# Shaping a nanobody against a bacterial aldo/keto reductase

An arginine projecting from a helix marked this site on a bacterial aldo/keto reductase, with two acidic residues and a patch of small nonpolar side chains nearby. All structures and outcomes described here were computed by a structure prediction model rather than measured, and real binding may differ.

Target sequence: IARWGVSNLDIKAMTRMEEIDGADRCQTNQVLYHLGSRGVEYDLLPFLRERDMPMMAYSPLGRGGLLEHPALRAVADRHATEPAQIALAALLRLEDVVLIPKASTVAHVEANAEALDIRLDEEDFAVLDHAFLPPTKPEPLVII

Starting nanobody: EVQLVESGGGLVQAGGSLRLSCVASGISISNHYLAWYRQPPGNERDWVATIFDDRINYADSVKGRFTVSRDNAKNTLYLQMNSLEPEDTATYYCWDYHNHIWGQGTLVTVSS

Residues were numbered sequentially along each chain, not by an antibody scheme. Initially, the binder's Tyr97 and His100, in CDR3, hydrogen-bonded to that arginine, target Arg78. Binder Tyr33 in CDR1 and Phe52 in CDR2 rested on the nonpolar patch, while framework Trp47 lay against target His130. Each step mutated the parent sequence, meaning the best design up to that point.

## Step 1: F52P and Y97D

F52P with Y97D came out behind in the prediction. Binder Phe52 had covered target Pro70 and Ala74, while binder Tyr97 had bridged two helices and hydrogen-bonded to target Arg78 and Asp124. The variant had no reliable pose, plausibly because both rings were gone.

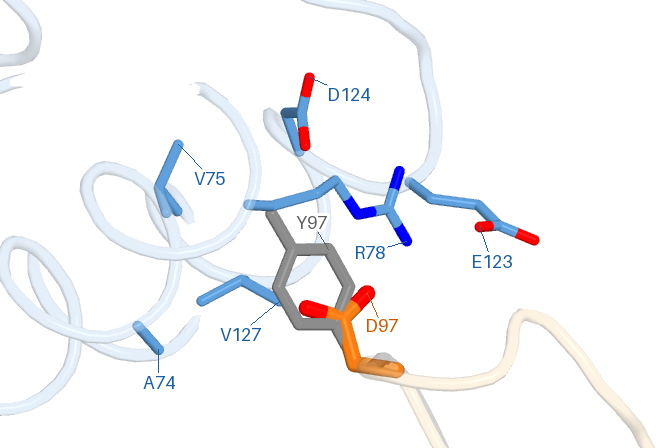
Y97D overlaid on the parent's pose, with the old side chain gray, the new one orange, and target residues including Arg78 and Asp124 blue. Here and below, any dashes link polar atoms that lie close in one sampled model; the text follows the consensus of the predictions, so the two can differ.

## Step 2: F52R and W95Y

With F52R and W95Y, the modelled interface deteriorated. Binder Trp95, in CDR3, had leaned on target Glu123 and Val127. The variant could not be placed confidently, and either the smaller ring or a new charge beside target Pro70 might have been responsible.

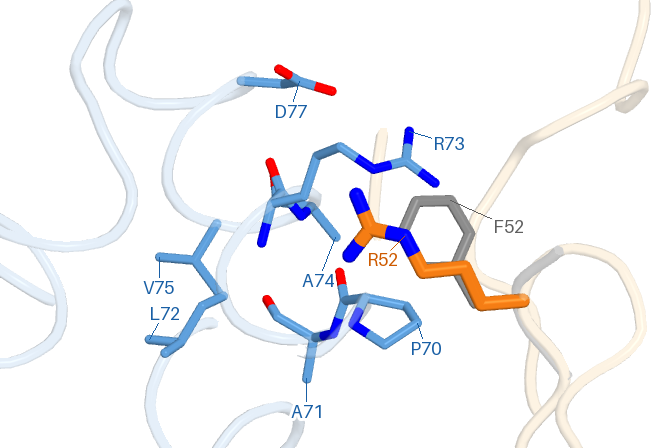
F52R overlaid on the parent's pose near target Pro70, Arg73 and Ala74.

## Step 3: I56T and H100D

The pair I56T and H100D fell behind in the prediction. Binder Ile56, in CDR2, had made no consistent contact, whereas His100 had hydrogen-bonded to target Arg78 and Glu123. Aspartate might have repelled that glutamate, but no dependable pose emerged to support this.

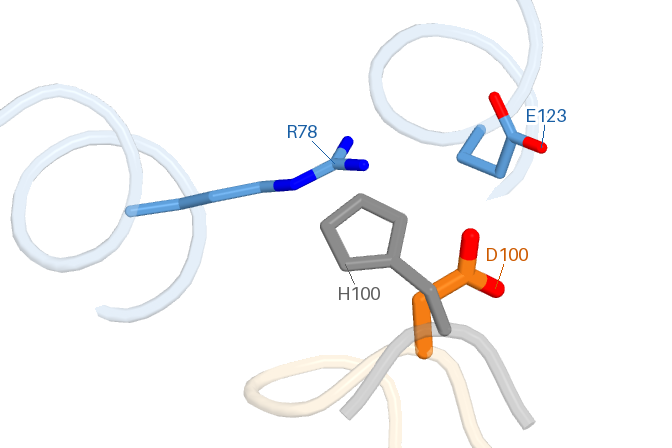
H100D beside target Arg78 and Glu123.

## Step 4: Y33I and Y97T

Combining Y33I and Y97T made the modelled interface deteriorate. Both binder tyrosines had touched target Ala74 and Val127, and the contacts of their replacements were uncertain. This step alone could not separate the two effects.

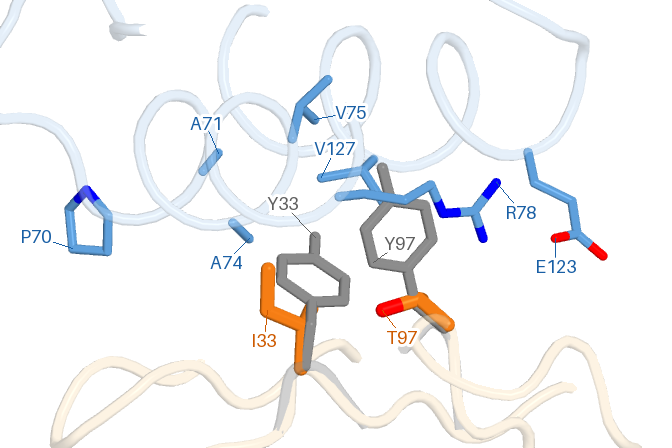
Y33I and Y97T overlaid on the parent's pose near target Ala74, Arg78 and Val127.

## Step 5: F52L and Y97E

F52L and Y97E together came out behind in the prediction, without a settled pose. Leucine kept binder position 52 nonpolar, but glutamate put a negative charge where tyrosine had met target Glu123 and Asp124, a possible source of repulsion.

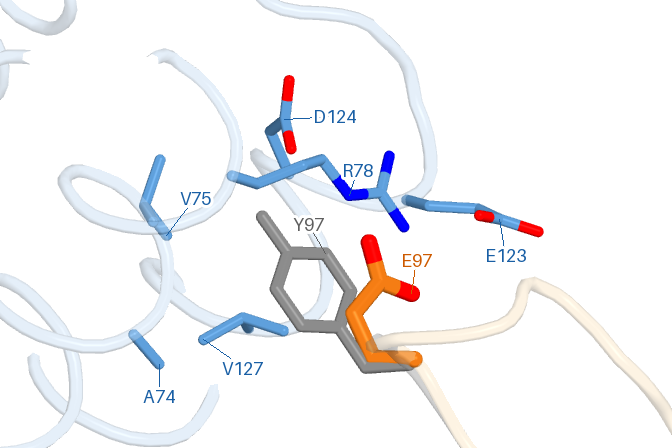
Y97E overlaid on the parent's pose near target Arg78, Glu123 and Asp124.

## Step 6: Y33F and D53W

After Y33F and D53W, the modelled interface deteriorated. The binder lost a hydroxyl at position 33 and the CDR2 aspartate that had formed a salt bridge with target Arg73. Its placement became unreliable, perhaps through either loss or through the bulk of tryptophan.

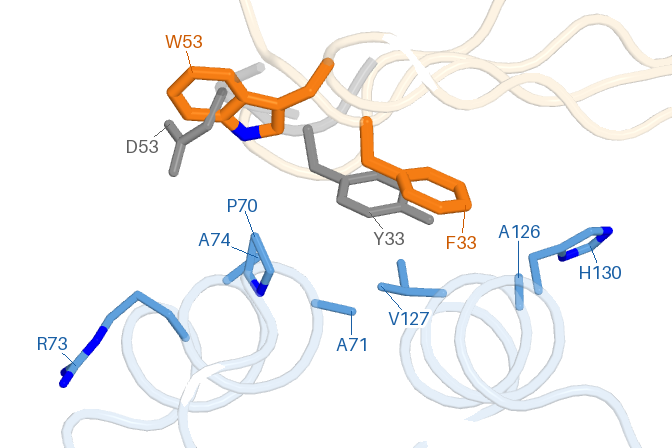
Y33F and D53W near target Arg73, Ala74 and Val127.

## Step 7: Y33I

Y33I alone came out far ahead in the prediction and gave the new parent sequence. Isoleucine kept the tyrosine's contacts with target Ala74 and Val127 and added Ala71. Binder Trp47 gained a hydrogen bond to target His130 and contact with Leu133. Binder Phe52 left target Ala74 and reached His69, while binder Arg55 lost target Pro70.

A compact, branched side chain probably fitted this patch of alanine and valine better, letting its neighbours settle differently. The Step 4 variant differed from this one only by Y97T, so losing Tyr97 accounted for that setback.

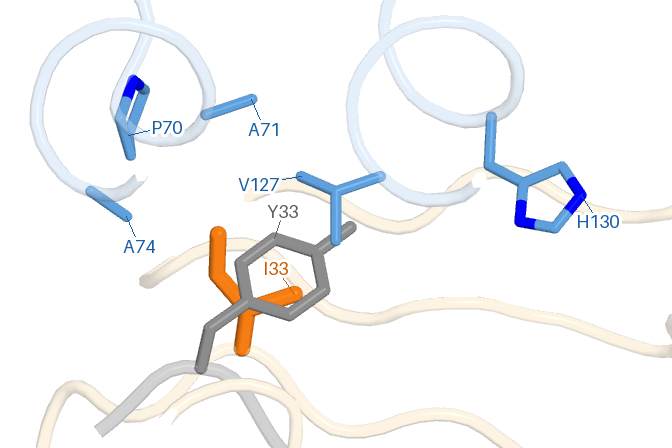
Y33I among target Ala71, Ala74 and Val127.

## Step 8: W95Y and Y97Q

W95Y with Y97Q fell far behind the new parent sequence in the prediction. Binder Trp95 had hydrogen-bonded to target Glu123, binder Tyr97 to target Asp124, and both had covered target Val127. Reduced aromatic surface may explain why no credible pose remained.

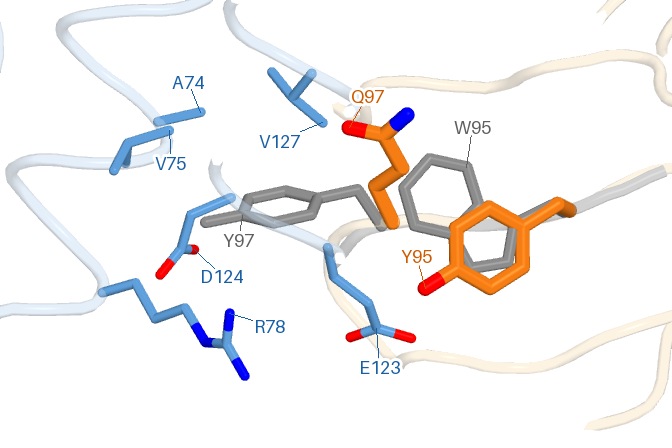
W95Y and Y97Q overlaid on the parent's pose near target Glu123, Asp124 and Val127.

## Step 9: F52N and H100D

Under F52N and H100D, the modelled interface deteriorated sharply. Binder Phe52 had nestled among target His69, Pro70, Ala71, His130 and Ala131, and binder His100 had hydrogen-bonded to target Glu123. The small polar replacements seemed ill suited to these roles, although their contacts could not be established.

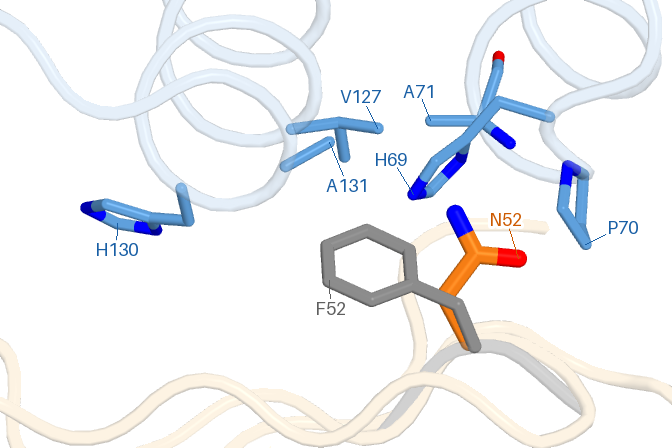
F52N overlaid on the parent's pose near target His69, Pro70 and His130.

## Step 10: I33Y and N57Y

I33Y plus N57Y came out far behind in the prediction, leaving the pose uncertain. The first mutation undid Step 7. The second removed binder Asn57, in CDR2, which had hydrogen-bonded to the backbone of target His130 and Ala131. Either could have contributed.

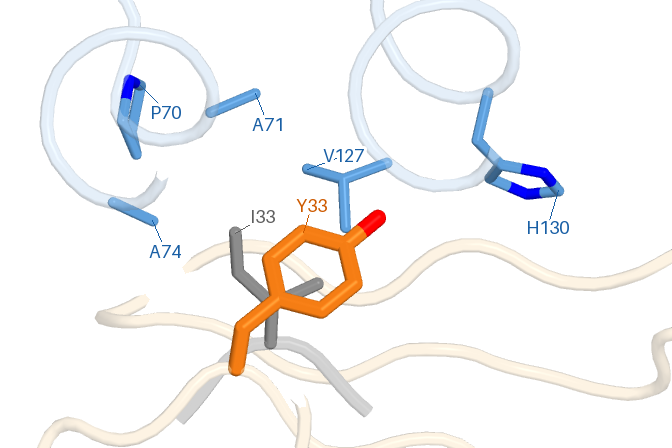
I33Y near target Ala71, Ala74 and Val127.

## Step 11: F52K and W95M

With F52K and W95M, the modelled interface deteriorated greatly. Flexible chains replaced the binder rings that had rested on target Pro70 and Val127, respectively. No trustworthy pose resulted, possibly because those surfaces favored broad, rigid partners.

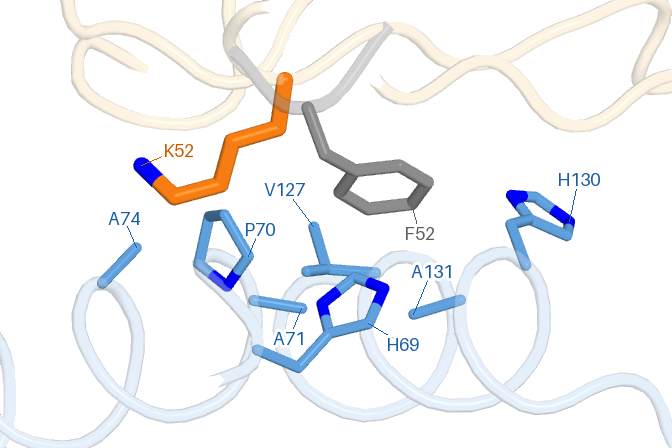
F52K overlaid on the parent's pose near target Pro70, Ala71 and Ala131.

## Step 12: I33K

The single mutation I33K landed far behind in the prediction. Isoleucine had sat against target Ala71, Ala74 and Val127, whose side chains could not compensate a buried charge. That mismatch probably explained why the lysine variant lacked a convincing pose.

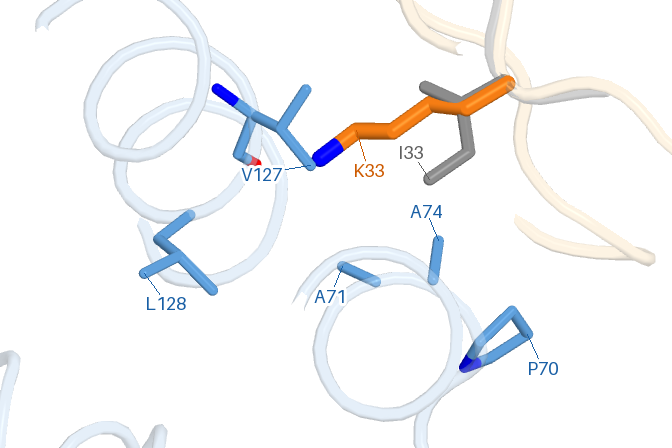
I33K overlaid on the parent's pose near target Ala71, Ala74 and Val127.

## Step 13: N57E

N57E caused the modelled interface to deteriorate severely. Asparagine's hydrogen bonds to the backbone of target His130 and Ala131 disappeared, glutamate made no lasting contact, and binder Tyr97 lost touch with target Val75. An amide can donate hydrogen bonds to backbone carbonyls, so a longer side chain with no donor was probably a poor substitute.

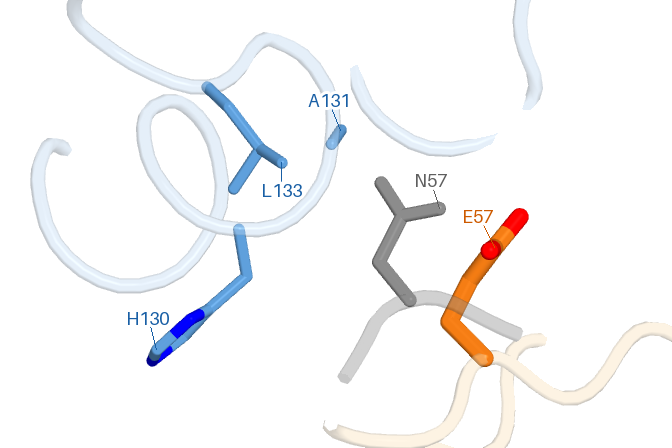
N57E near target His130, Ala131 and Leu133.

## Step 14: H32D and H98N

H32D with H98N came out ahead in the prediction, and both joined Y33I in the parent sequence. Binder His32, in CDR1, had lacked any regular contact, and His98, in CDR3, had only grazed target Ala74. Neither replacement engaged the target steadily.

Elsewhere, binder Tyr97 gained side-chain and backbone hydrogen bonds with target Arg78, while binder His100 stopped packing against target Glu123. The benefit may have come indirectly through loop shape, and neither mutation could be credited alone.

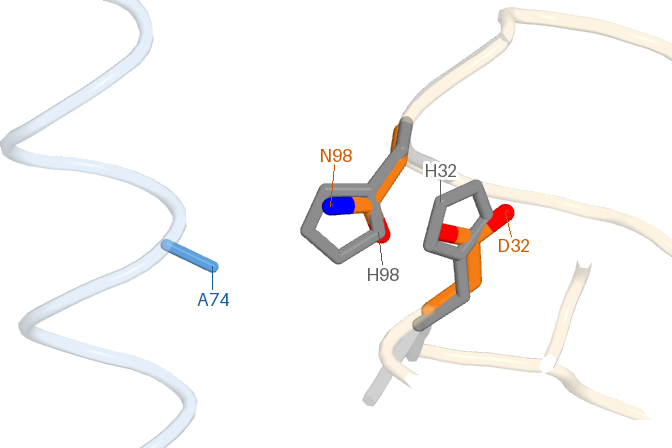
H32D and H98N with target Ala74.

## Step 15: F52L and Y97N

F52L and Y97N left the variant far behind the updated parent sequence in the prediction, with no secure pose. Asparagine was probably too short to link target Arg78 and Asp124 as binder Tyr97 had, and leucine lacked the flat face that had met target Pro70.

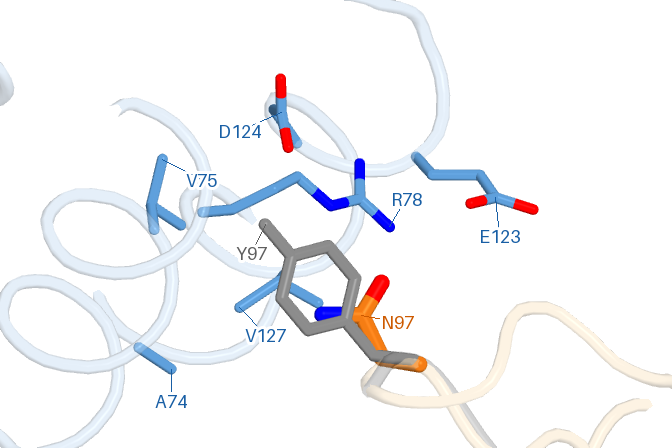
Y97N overlaid on the parent's pose near target Arg78, Asp124 and Val127.

## Step 16: Y97H and H100G

Following Y97H and H100G, the modelled interface deteriorated steeply. Both original binder residues had hydrogen-bonded to target Arg78. A shorter ring and a missing side chain may have left that arginine unsupported, though the new arrangement was unresolved.

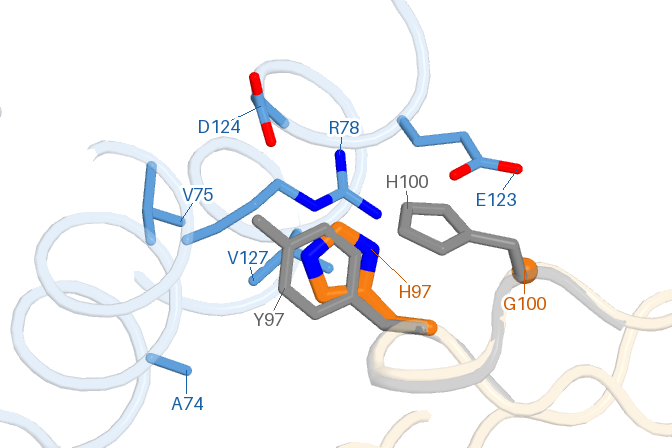
Y97H and H100G overlaid on the parent's pose near target Arg78 and Glu123.

## Step 17: N57Y

N57Y alone came out far behind in the prediction and could not be positioned reliably. Tyrosine was probably too bulky to reproduce asparagine's hydrogen bonds to the backbone of target His130 and Ala131. Like Step 13, this suggested a preference for a short amide.

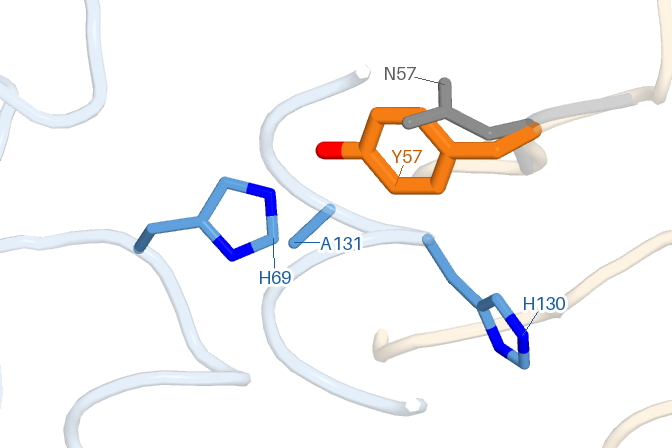
N57Y overlaid on the parent's pose near target His69, His130 and Ala131.

## What the target favored

The best design, from Step 14, carried H32D, Y33I and H98N. It came out far ahead of the start in the prediction, although its interface was modelled with only moderate confidence.

Final sequence: EVQLVESGGGLVQAGGSLRLSCVASGISISNDILAWYRQPPGNERDWVATIFDDRINYADSVKGRFTVSRDNAKNTLYLQMNSLEPEDTATYYCWDYNNHIWGQGTLVTVSS

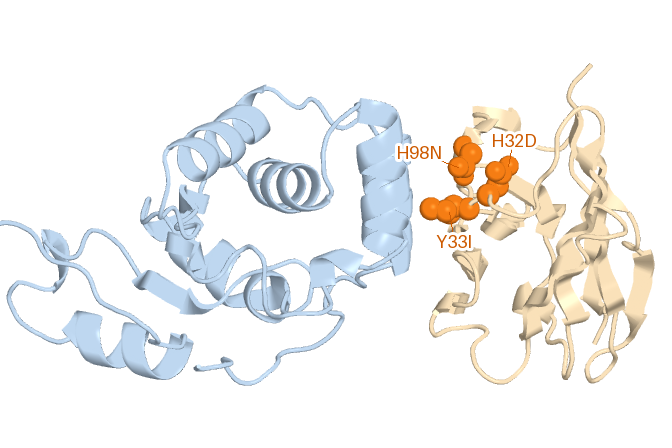
The final complex, with the target pale blue, the binder pale orange and side chains that differ from the start as orange spheres.

The predictions most clearly favored three binder residues. Compact, nonpolar Ile33 lay against target Ala71, Ala74 and Val127. The short amide of Asn57 met the target backbone at His130 and Ala131. Tyr97 spanned both target helices and hydrogen-bonded to Arg78 and Asp124.

They also favored keeping aromatic Phe52 and Trp95 and hydrogen-bonding His100 in the binder, although these were only ever changed alongside another residue. Asp32 and Asn98 helped as a pair. Binder Tyr37, Trp47 and Thr50 hydrogen-bonded to target His130 in the final model but were never varied. The predictions disfavored lysine or tyrosine at binder position 33, glutamate or tyrosine at 57, and every variant that gave up Tyr97.